# Mutating a nanobody against a CheY-like receiver domain

The target is a CheY-like receiver domain-containing protein from *Owenweeksia hongkongensis*.

Target sequence: MTHNPPIKVLYVDDEPINTTLFKINFKKHFEVILSMSGEEALAKLEANEDIDVVVSDFKMPGLNGVEFIREANEKYGQRPSVILTGFDTNKDIEEAMQDGNVNALLHKPMDKEELIETVNKCYKNFHPSL

Starting nanobody, numbered sequentially along the chain: QVQLVESGGGSAQPGGSLRLSCAVSGSTLPKLFLGWFRQAPGKQRELVARILVEGGETNYADSVKGRFTISRDNGWNTVYLQSNSLKPEDSAVYYCNVALYDEPKRITIIYWGQGTQVTVSS

Folding the sequences together gives this model.
């Protein structure tokens, strides 16, 4: 069901209700750290070297999710990163993922079991010997 | 289990050529795009070339335009990078990737190969 120790997930979303719901829905599956912006998320990555996976909303004021993930990887090293988006065209998917910093993209509305599967898969792909 | 296996790397002289191959197996999900990336020591991984499955559109890093060509087999199970006019700055580990789309789940995931070393003498 979960890893031991649990995968540590940084969730980034500028809407407080969404961050609260994420924690409630996923706290039994992951160790969850919340952030309200890309800038706050960068500070959380600096303070928490053991964050395993990033899950970020795409559309946020300031740094959007793709910009945040690119900067995070440049400053703090690579880790599996997942974007949540309302966009659903193949061109939008390519544009979000083409520079290699985003490892998975999920379309809203987010399904709980599919997010769990995606985080686990991205983590395993990054650590193939596990 | 999705697997990507790169081959064709090795040593070359400046001005030489190498042909990289990447075999993709282990999934029946539609592929959206495939690409080649490279990473030199101390640098970020960067896009080299990418090809979209729908329509076949290609995109290249400026540093390789006119020298490198991405191509694929008819079934999209192997992607190639023909690397001509090689320069010392092309030395890197080259990785292929593929984006697989699971339409019922509305999920796209990128899978990466383990990489193949290209070394161009200075």
């Amino acid at each position: 069901m979960t890893h031991n120790p649990p995968i540590k997930v940084l969730y980034v979303d500028d809407e407080p209700i969404n961050t609260t719901l994420f924690k409630i829905n996923f706290k039994k599956h992951f160790e969850v750290i919340l952030s309200m912006s890309g800038e706050e998320a960068l500070a959380k990555l600096e303070a928490n070297e053991d964050i395993d996976v990033v899950v970020s909303d795409f559309k946020m004021p300031g740094l959007n999710g793709v910009e945040f993930i690119r900067e995070a990887n440049e400053k703090y090293g690579q880790r599996p990163s997942v974007i949540l988006t309302g966009f659903d065209t193949n061109k939008d998917i390519e544009e979000a993922m083409q520079d290699g910093n985003v490892n998975a993209l999920l379309h809203k509305p987010m399904d709980k079991e599919e997010l769990i599967e995606t985080v686990n898969k991205c983590y395993k792909n990054f650590h193939p010997s596990l | 289990q999705v697997q990507l296996v790169e081959s064709g790397g090795g040593s070359a002289q400046p001005g030489g050529s190498l042909r990289l191959s990447c075999a993709v197996s282990g999934s029946t999900l539609p592929k959206l795009f495939l690409g080649w990336f490279r990473q030199a020591p101390g640098k970020q991984r960067e896009l080299v070339a990418r090809i979209l499955v729908e329509g076949g559109e290609t995109n290249y890093a400026d540093s390789v335009k006119g020298r490198f060509t991405i191509s694929r087999d008819n079934g999209w199970n192997t992607v190639y990078l023909q690397s001509n006019s090689l320069k010392p700055e092309d030395s890197a580990v080259y990785y292929c990737n593929v984006a697989l789309y699971d339409e019922p789940k509305r999920i796209t995931i990128i899978y990466w190969g383990q990489g193949t070393q290209v070394t161009v003498s200075s």

Every structure and change in binding here is predicted, not measured.

## F33L

Does F33L make the nanobody bind the target better?

Prediction: No, it is expected to bind worse than the starting design. In CDR1, the ring of F33 rests against target E94, whereas leucine meets target Q98. Binder R50 also stops packing against E94, so the smaller side chain may support this patch less well.

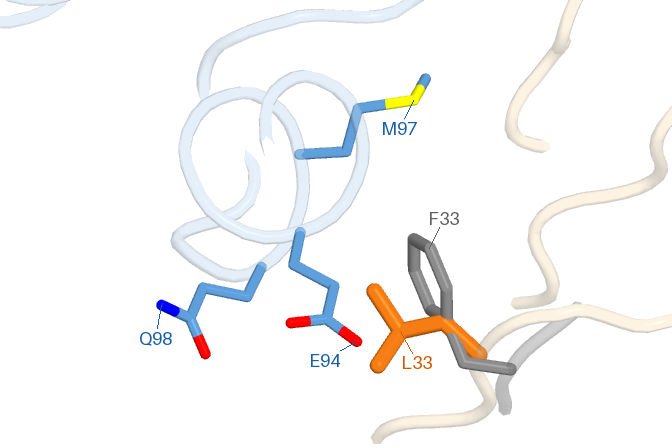
F33L beside target E94, M97 and Q98, with the old side chain gray, the new one orange and target residues blue. Dashes in these pictures mark polar contacts in a single prediction; a bond that most other predictions lack is treated as absent in the text.

## R50Q, L52I and I109M

Are R50Q, L52I and I109M tolerated together without loss of affinity?

Prediction: Yes, computed affinity is about the same. In CDR2, R50Q trades a salt bridge with target E94 for a hydrogen bond to the backbone of target Q98, and L52I gives up its E94 contact. In CDR3, methionine reaches beyond target K121 to A104, T118 and C122. Gains and losses may cancel, and the starting design stays.

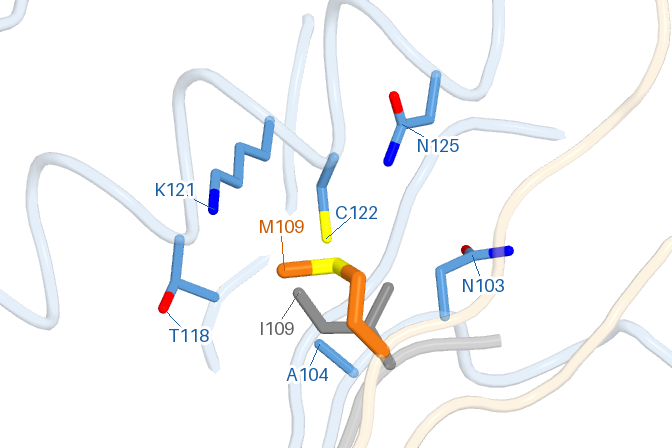
I109M among target A104, T118, K121 and C122.

## T108N

Would the T108N variant be a stronger or a weaker candidate for binding?

Prediction: Much weaker, it seems. Like threonine, asparagine at this CDR3 position touches target I93 and M97 and pairs its backbone with target L105. It even adds a hydrogen bond to target H107, so the local contacts don't explain the drop. One possibility is that a polar amide is costly beside hydrophobic side chains.

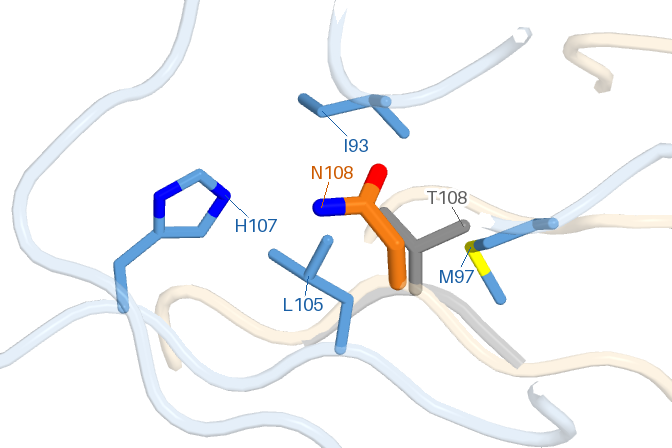
T108N with target I93, M97, L105 and H107.

## T108S

Is T108S deleterious to binding?

Prediction: No, it is modelled as neutral. Serine keeps the backbone hydrogen bond with target L105 and the contact with target M97. Lacking threonine's methyl group, it no longer reaches target I93, apparently at little cost here. The starting design remains the best design so far.

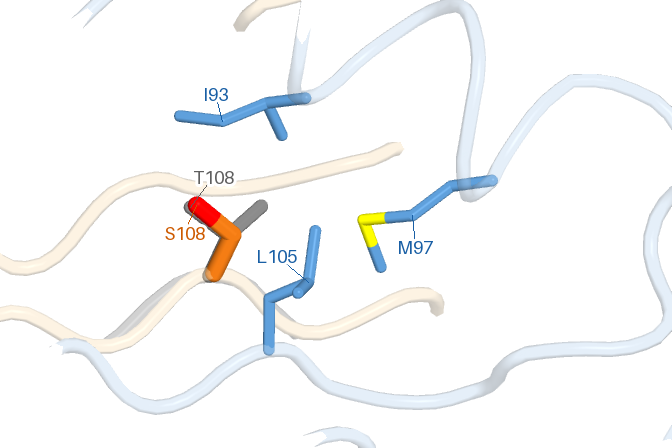
T108S beside target I93, M97 and L105.

## I110T

Can the I110T variant out-bind the best design so far?

Prediction: Yes, it is expected to. I110 in CDR3 leans on target M97 and pairs its backbone with target N103. Threonine gives up M97, keeps the pairing and adds a hydrogen bond to the N103 backbone. It is branched like isoleucine, but its hydroxyl probably suits the polar edge of a strand better. I110T is carried forward.

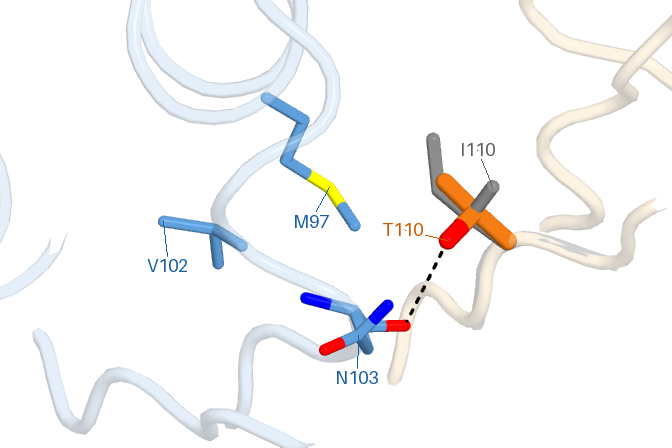
I110T alongside target M97, V102 and N103.

## T108S on top of I110T

With I110T in place, does T108S improve binding, or is it a liability?

Prediction: It's a liability for computed binding and is set aside. Serine again keeps target M97 and L105 and loses I93. This time, binder E54 also loses its hydrogen bond to target N90. The same local change has a different outcome, which suggests that its cost depends on the surrounding sequence.

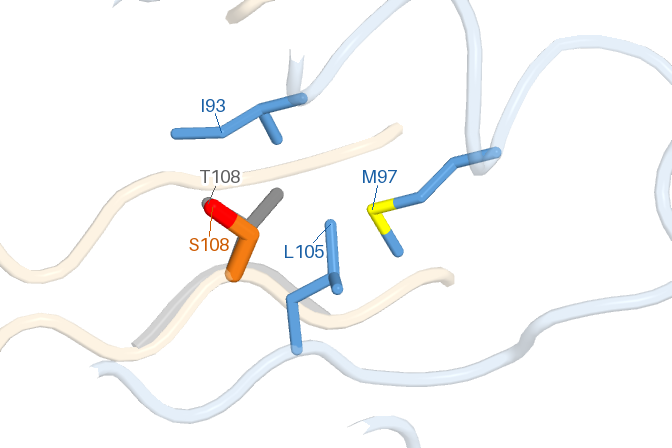
T108S with target I93, M97 and L105.

## R106G

Does R106G make the nanobody bind better?

Prediction: No, modelled binding stays about the same, and R106 is retained. Glycine removes this CDR3 residue's packing against target H107 but preserves the hydrogen bond between their backbones. The arginine side chain seems dispensable in this design.

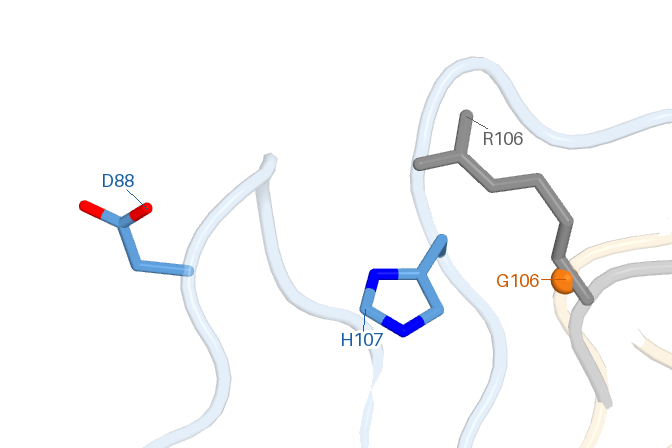
R106G near target D88 and H107.

## N59S

Is N59S tolerated without loss of affinity?

Prediction: Yes, with expected affinity essentially unchanged. N59 in CDR2 only grazes target Q98, and the shorter serine makes no lasting contact, so there is probably little to lose. The mutation is not kept.

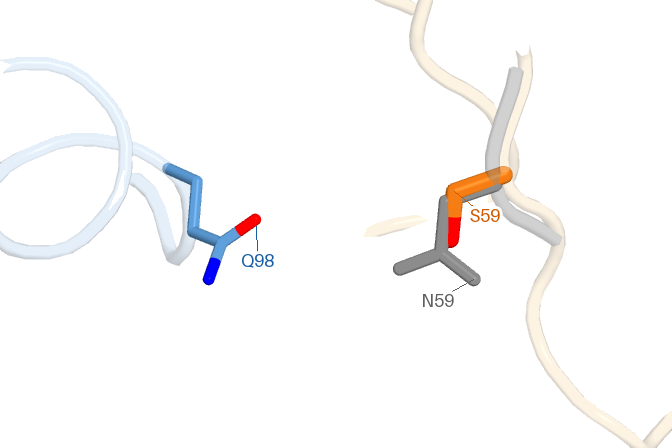
N59S near target Q98.

## F33Y, L52F and Y111N

Would a variant with F33Y, L52F and Y111N be a stronger or a weaker candidate?

Prediction: Far weaker, it seems. In the best design so far, F33 lies against target E94 and M97, L52 against E94, and Y111 in CDR3 against target K121 and N125. The variant cannot be placed reliably on the target, so its contacts are unknown. Extra bulk near E94 or the loss of the Y111 ring could be responsible, but no single mutation can be blamed.

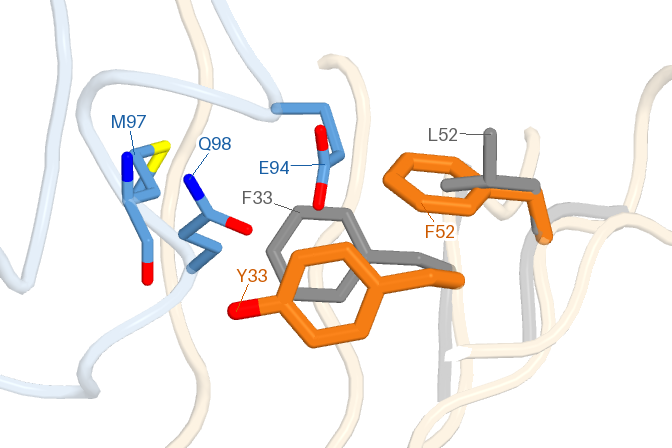
F33Y and L52F laid onto the earlier design's pose, with target E94, M97 and Q98.

## F33R

Is F33R deleterious to binding?

Prediction: Yes, it is expected to be severely deleterious. Arginine replaces the ring's packing against target E94 and M97 with a hydrogen bond to the M97 backbone. Binder R50 and L52 also stop packing against E94. A positive charge might look attractive near a glutamate, but this arginine forms no salt bridge. Together with F33L, the result suggests that the patch prefers a flat, nonpolar ring.

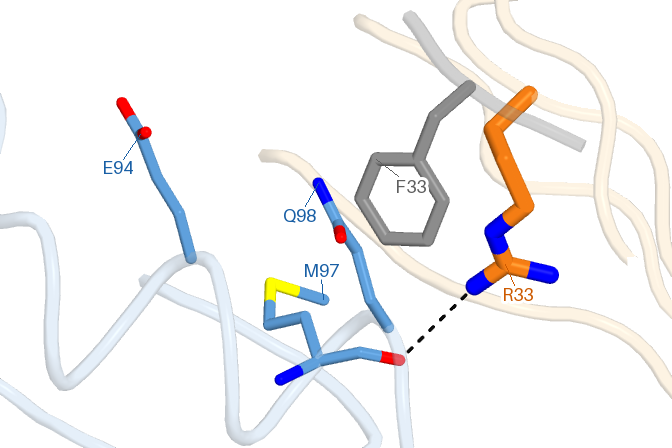
F33R beside target E94, M97 and Q98.

## R106Y

Can the R106Y variant out-bind the best design so far?

Prediction: No, it ties in computed binding, so R106 stays. Like arginine, tyrosine rests against target H107 and hydrogen bonds to it through the binder's backbone. Arginine, glycine and tyrosine fare alike, which points to the main chain as the important part of this position.

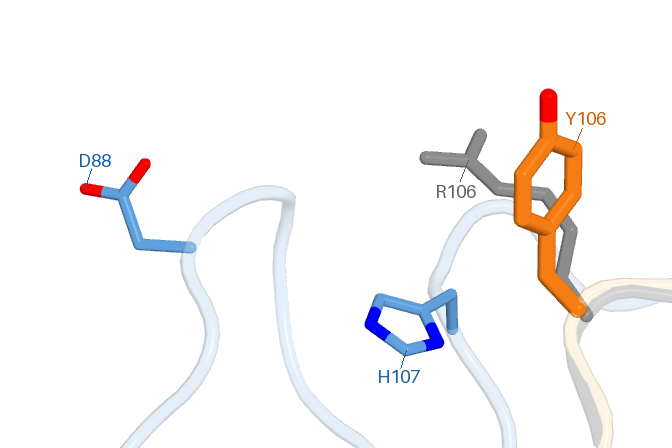
R106Y with target D88 and H107.

## I107F, I109S and Y111L

Do I107F, I109S and Y111L together improve binding, or are they a liability?

Prediction: They are modelled as a major liability. Before mutation, these alternating CDR3 residues cover neighboring parts of the target: I107 meets L106 and E114, I109 meets K121, and Y111 meets K121 and N125. No dependable binding arrangement emerges for the variant. Reshaping the whole row plausibly spoils its fit, though the individual effects cannot be separated.

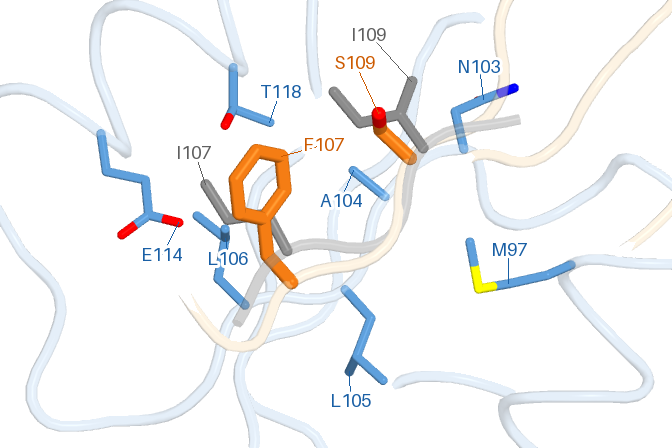
I107F and I109S with target residues including A104, L106, E114 and T118.

## L34M

Does L34M make the nanobody bind better?

Prediction: No, computed binding is about the same. Neither leucine nor methionine at this CDR1 position holds a contact with the target, so the hydrophobic swap probably leaves the interface alone. The best design so far still carries only I110T.

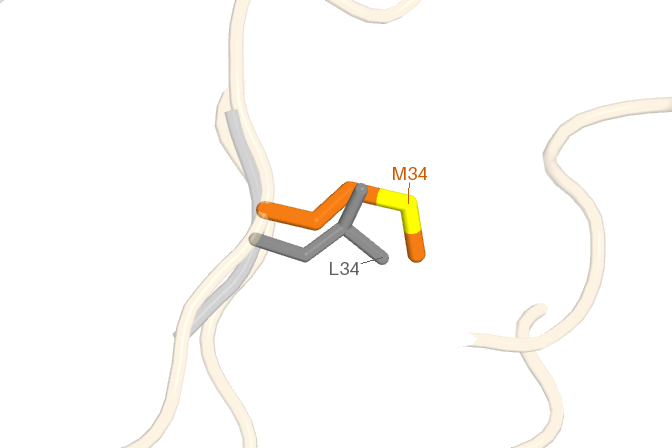
L34M, with no target residue close enough to be drawn.

## P30E, E54K and T108S

Are P30E, E54K and T108S tolerated together without loss of affinity?

Prediction: Yes, and computed affinity even improves. In CDR1, proline has no regular partner on the target, while E30 hydrogen bonds to target N90. In CDR2, E54K gives up its own bond to N90 and finds no replacement. S108 again loses target I93 while keeping M97 and L105.

Since T108S alone is unfavorable in this background, the gain probably involves P30E, E54K or the combination. All three are carried forward with I110T.

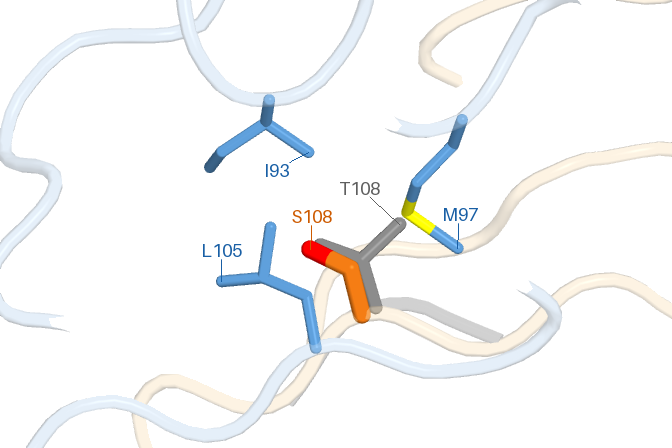
T108S next to target I93, M97 and L105.

## R106D, S108A and I109Y

Would a variant with R106D, S108A and I109Y be a stronger or a weaker candidate?

Prediction: Much weaker, it seems. In the best design so far, R106 now forms a salt bridge with target D88 as well as contacting H107. S108 sits against target M97, and I109 against target T118 and K121. The variant's position on the target is too uncertain to read contacts from. Aspartate could repel D88, alanine removes a hydroxyl, and tyrosine could crowd the helix, but these remain guesses.

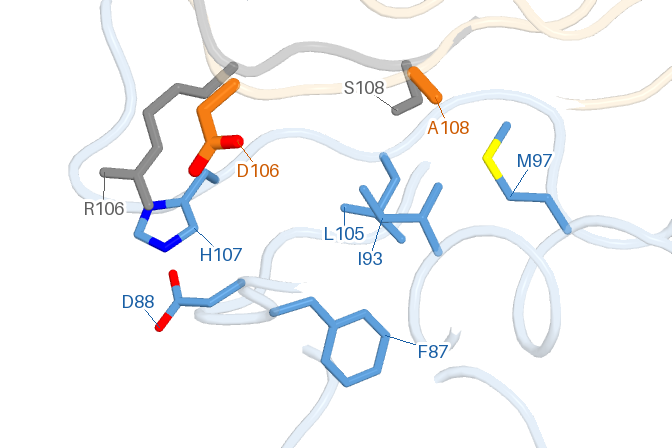
R106D and S108A laid onto the earlier design's pose, with target residues including D88, M97, L105 and H107.

## T110K

Is T110K deleterious to binding?

Prediction: Yes, expected binding falls sharply. T110 holds the backbone of target N103 through both its main chain and its hydroxyl, while the lysine variant yields no trustworthy complex. A long, charged side chain probably fits poorly where the compact, branched isoleucine and threonine are both accommodated. T110 stays.

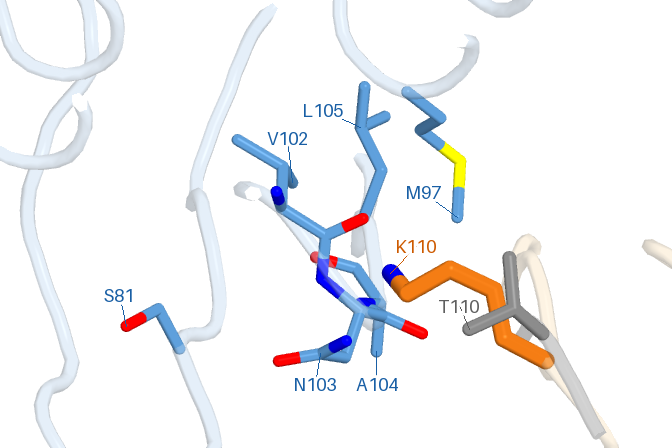
T110K laid onto the earlier design's pose, with target residues including M97, V102 and N103.

## L32I

Can the L32I variant out-bind the best design so far?

Prediction: Yes, it is computed to bind better, and L32I is kept. L32 in CDR1 touches target N90, whereas isoleucine has no persistent contact. Binder F33 and L52 also stop packing against target E94, and the backbone of binder R106 changes how it bonds to target H107. These contacts don't explain the gain, although isoleucine's branching might favor a useful loop shape.

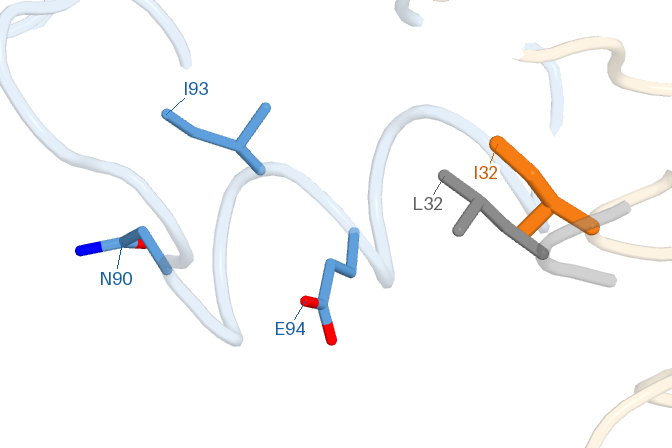
L32I near target N90, I93 and E94.

## The design with P30E, L32I, E54K, T108S and I110T

The best design overall carries these five mutations. It is predicted to bind far better than the starting nanobody, with a confidently modelled interface.

Final sequence: QVQLVESGGGSAQPGGSLRLSCAVSGSTLEKIFLGWFRQAPGKQRELVARILVKGGETNYADSVKGRFTISRDNGWNTVYLQSNSLKPEDSAVYYCNVALYDEPKRISITYWGQGTQVTVSS

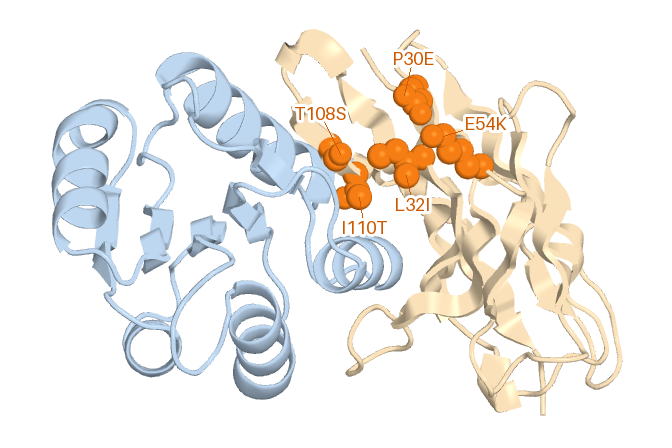
The whole final complex, with the target pale blue, the binder pale orange and side chains that differ from the start as orange spheres.

## What this target wants from a binder

The predictions favor a CDR3 that runs along the edge of the target's sheet, with the backbones of binder positions 106, 108 and 110 hydrogen bonding to target H107, L105 and N103. Threonine is the best residue tried at 110, probably because its hydroxyl adds to that pairing. Position 108 favors a small side chain against target M97, either threonine or, depending on context, serine. Position 106 is more permissive, accepting glycine and tyrosine in the I110T design.

Between and beside these positions, the favored designs keep hydrophobic I107 and I109 and aromatic Y111 against target L106, E114, K121 and N125, while binder K105 pairs its charge with target E117. Outside CDR3, they keep phenylalanine at 33, which ends up against target M97 and Q98, and R50, which hydrogen bonds to Q98. The framework takes part too, with F37 against target D99 and G100, and Q44 and R45 bonding to target Q78. I32 is favored without a steady contact, and E30 and K54 are supported only as part of a combination.

The predictions argue against leucine or arginine at binder position 33, asparagine at 108 and lysine at 110. They also call for caution with Y111 and with changing several CDR3 side chains at once, since every combination that does either is predicted to bind far worse.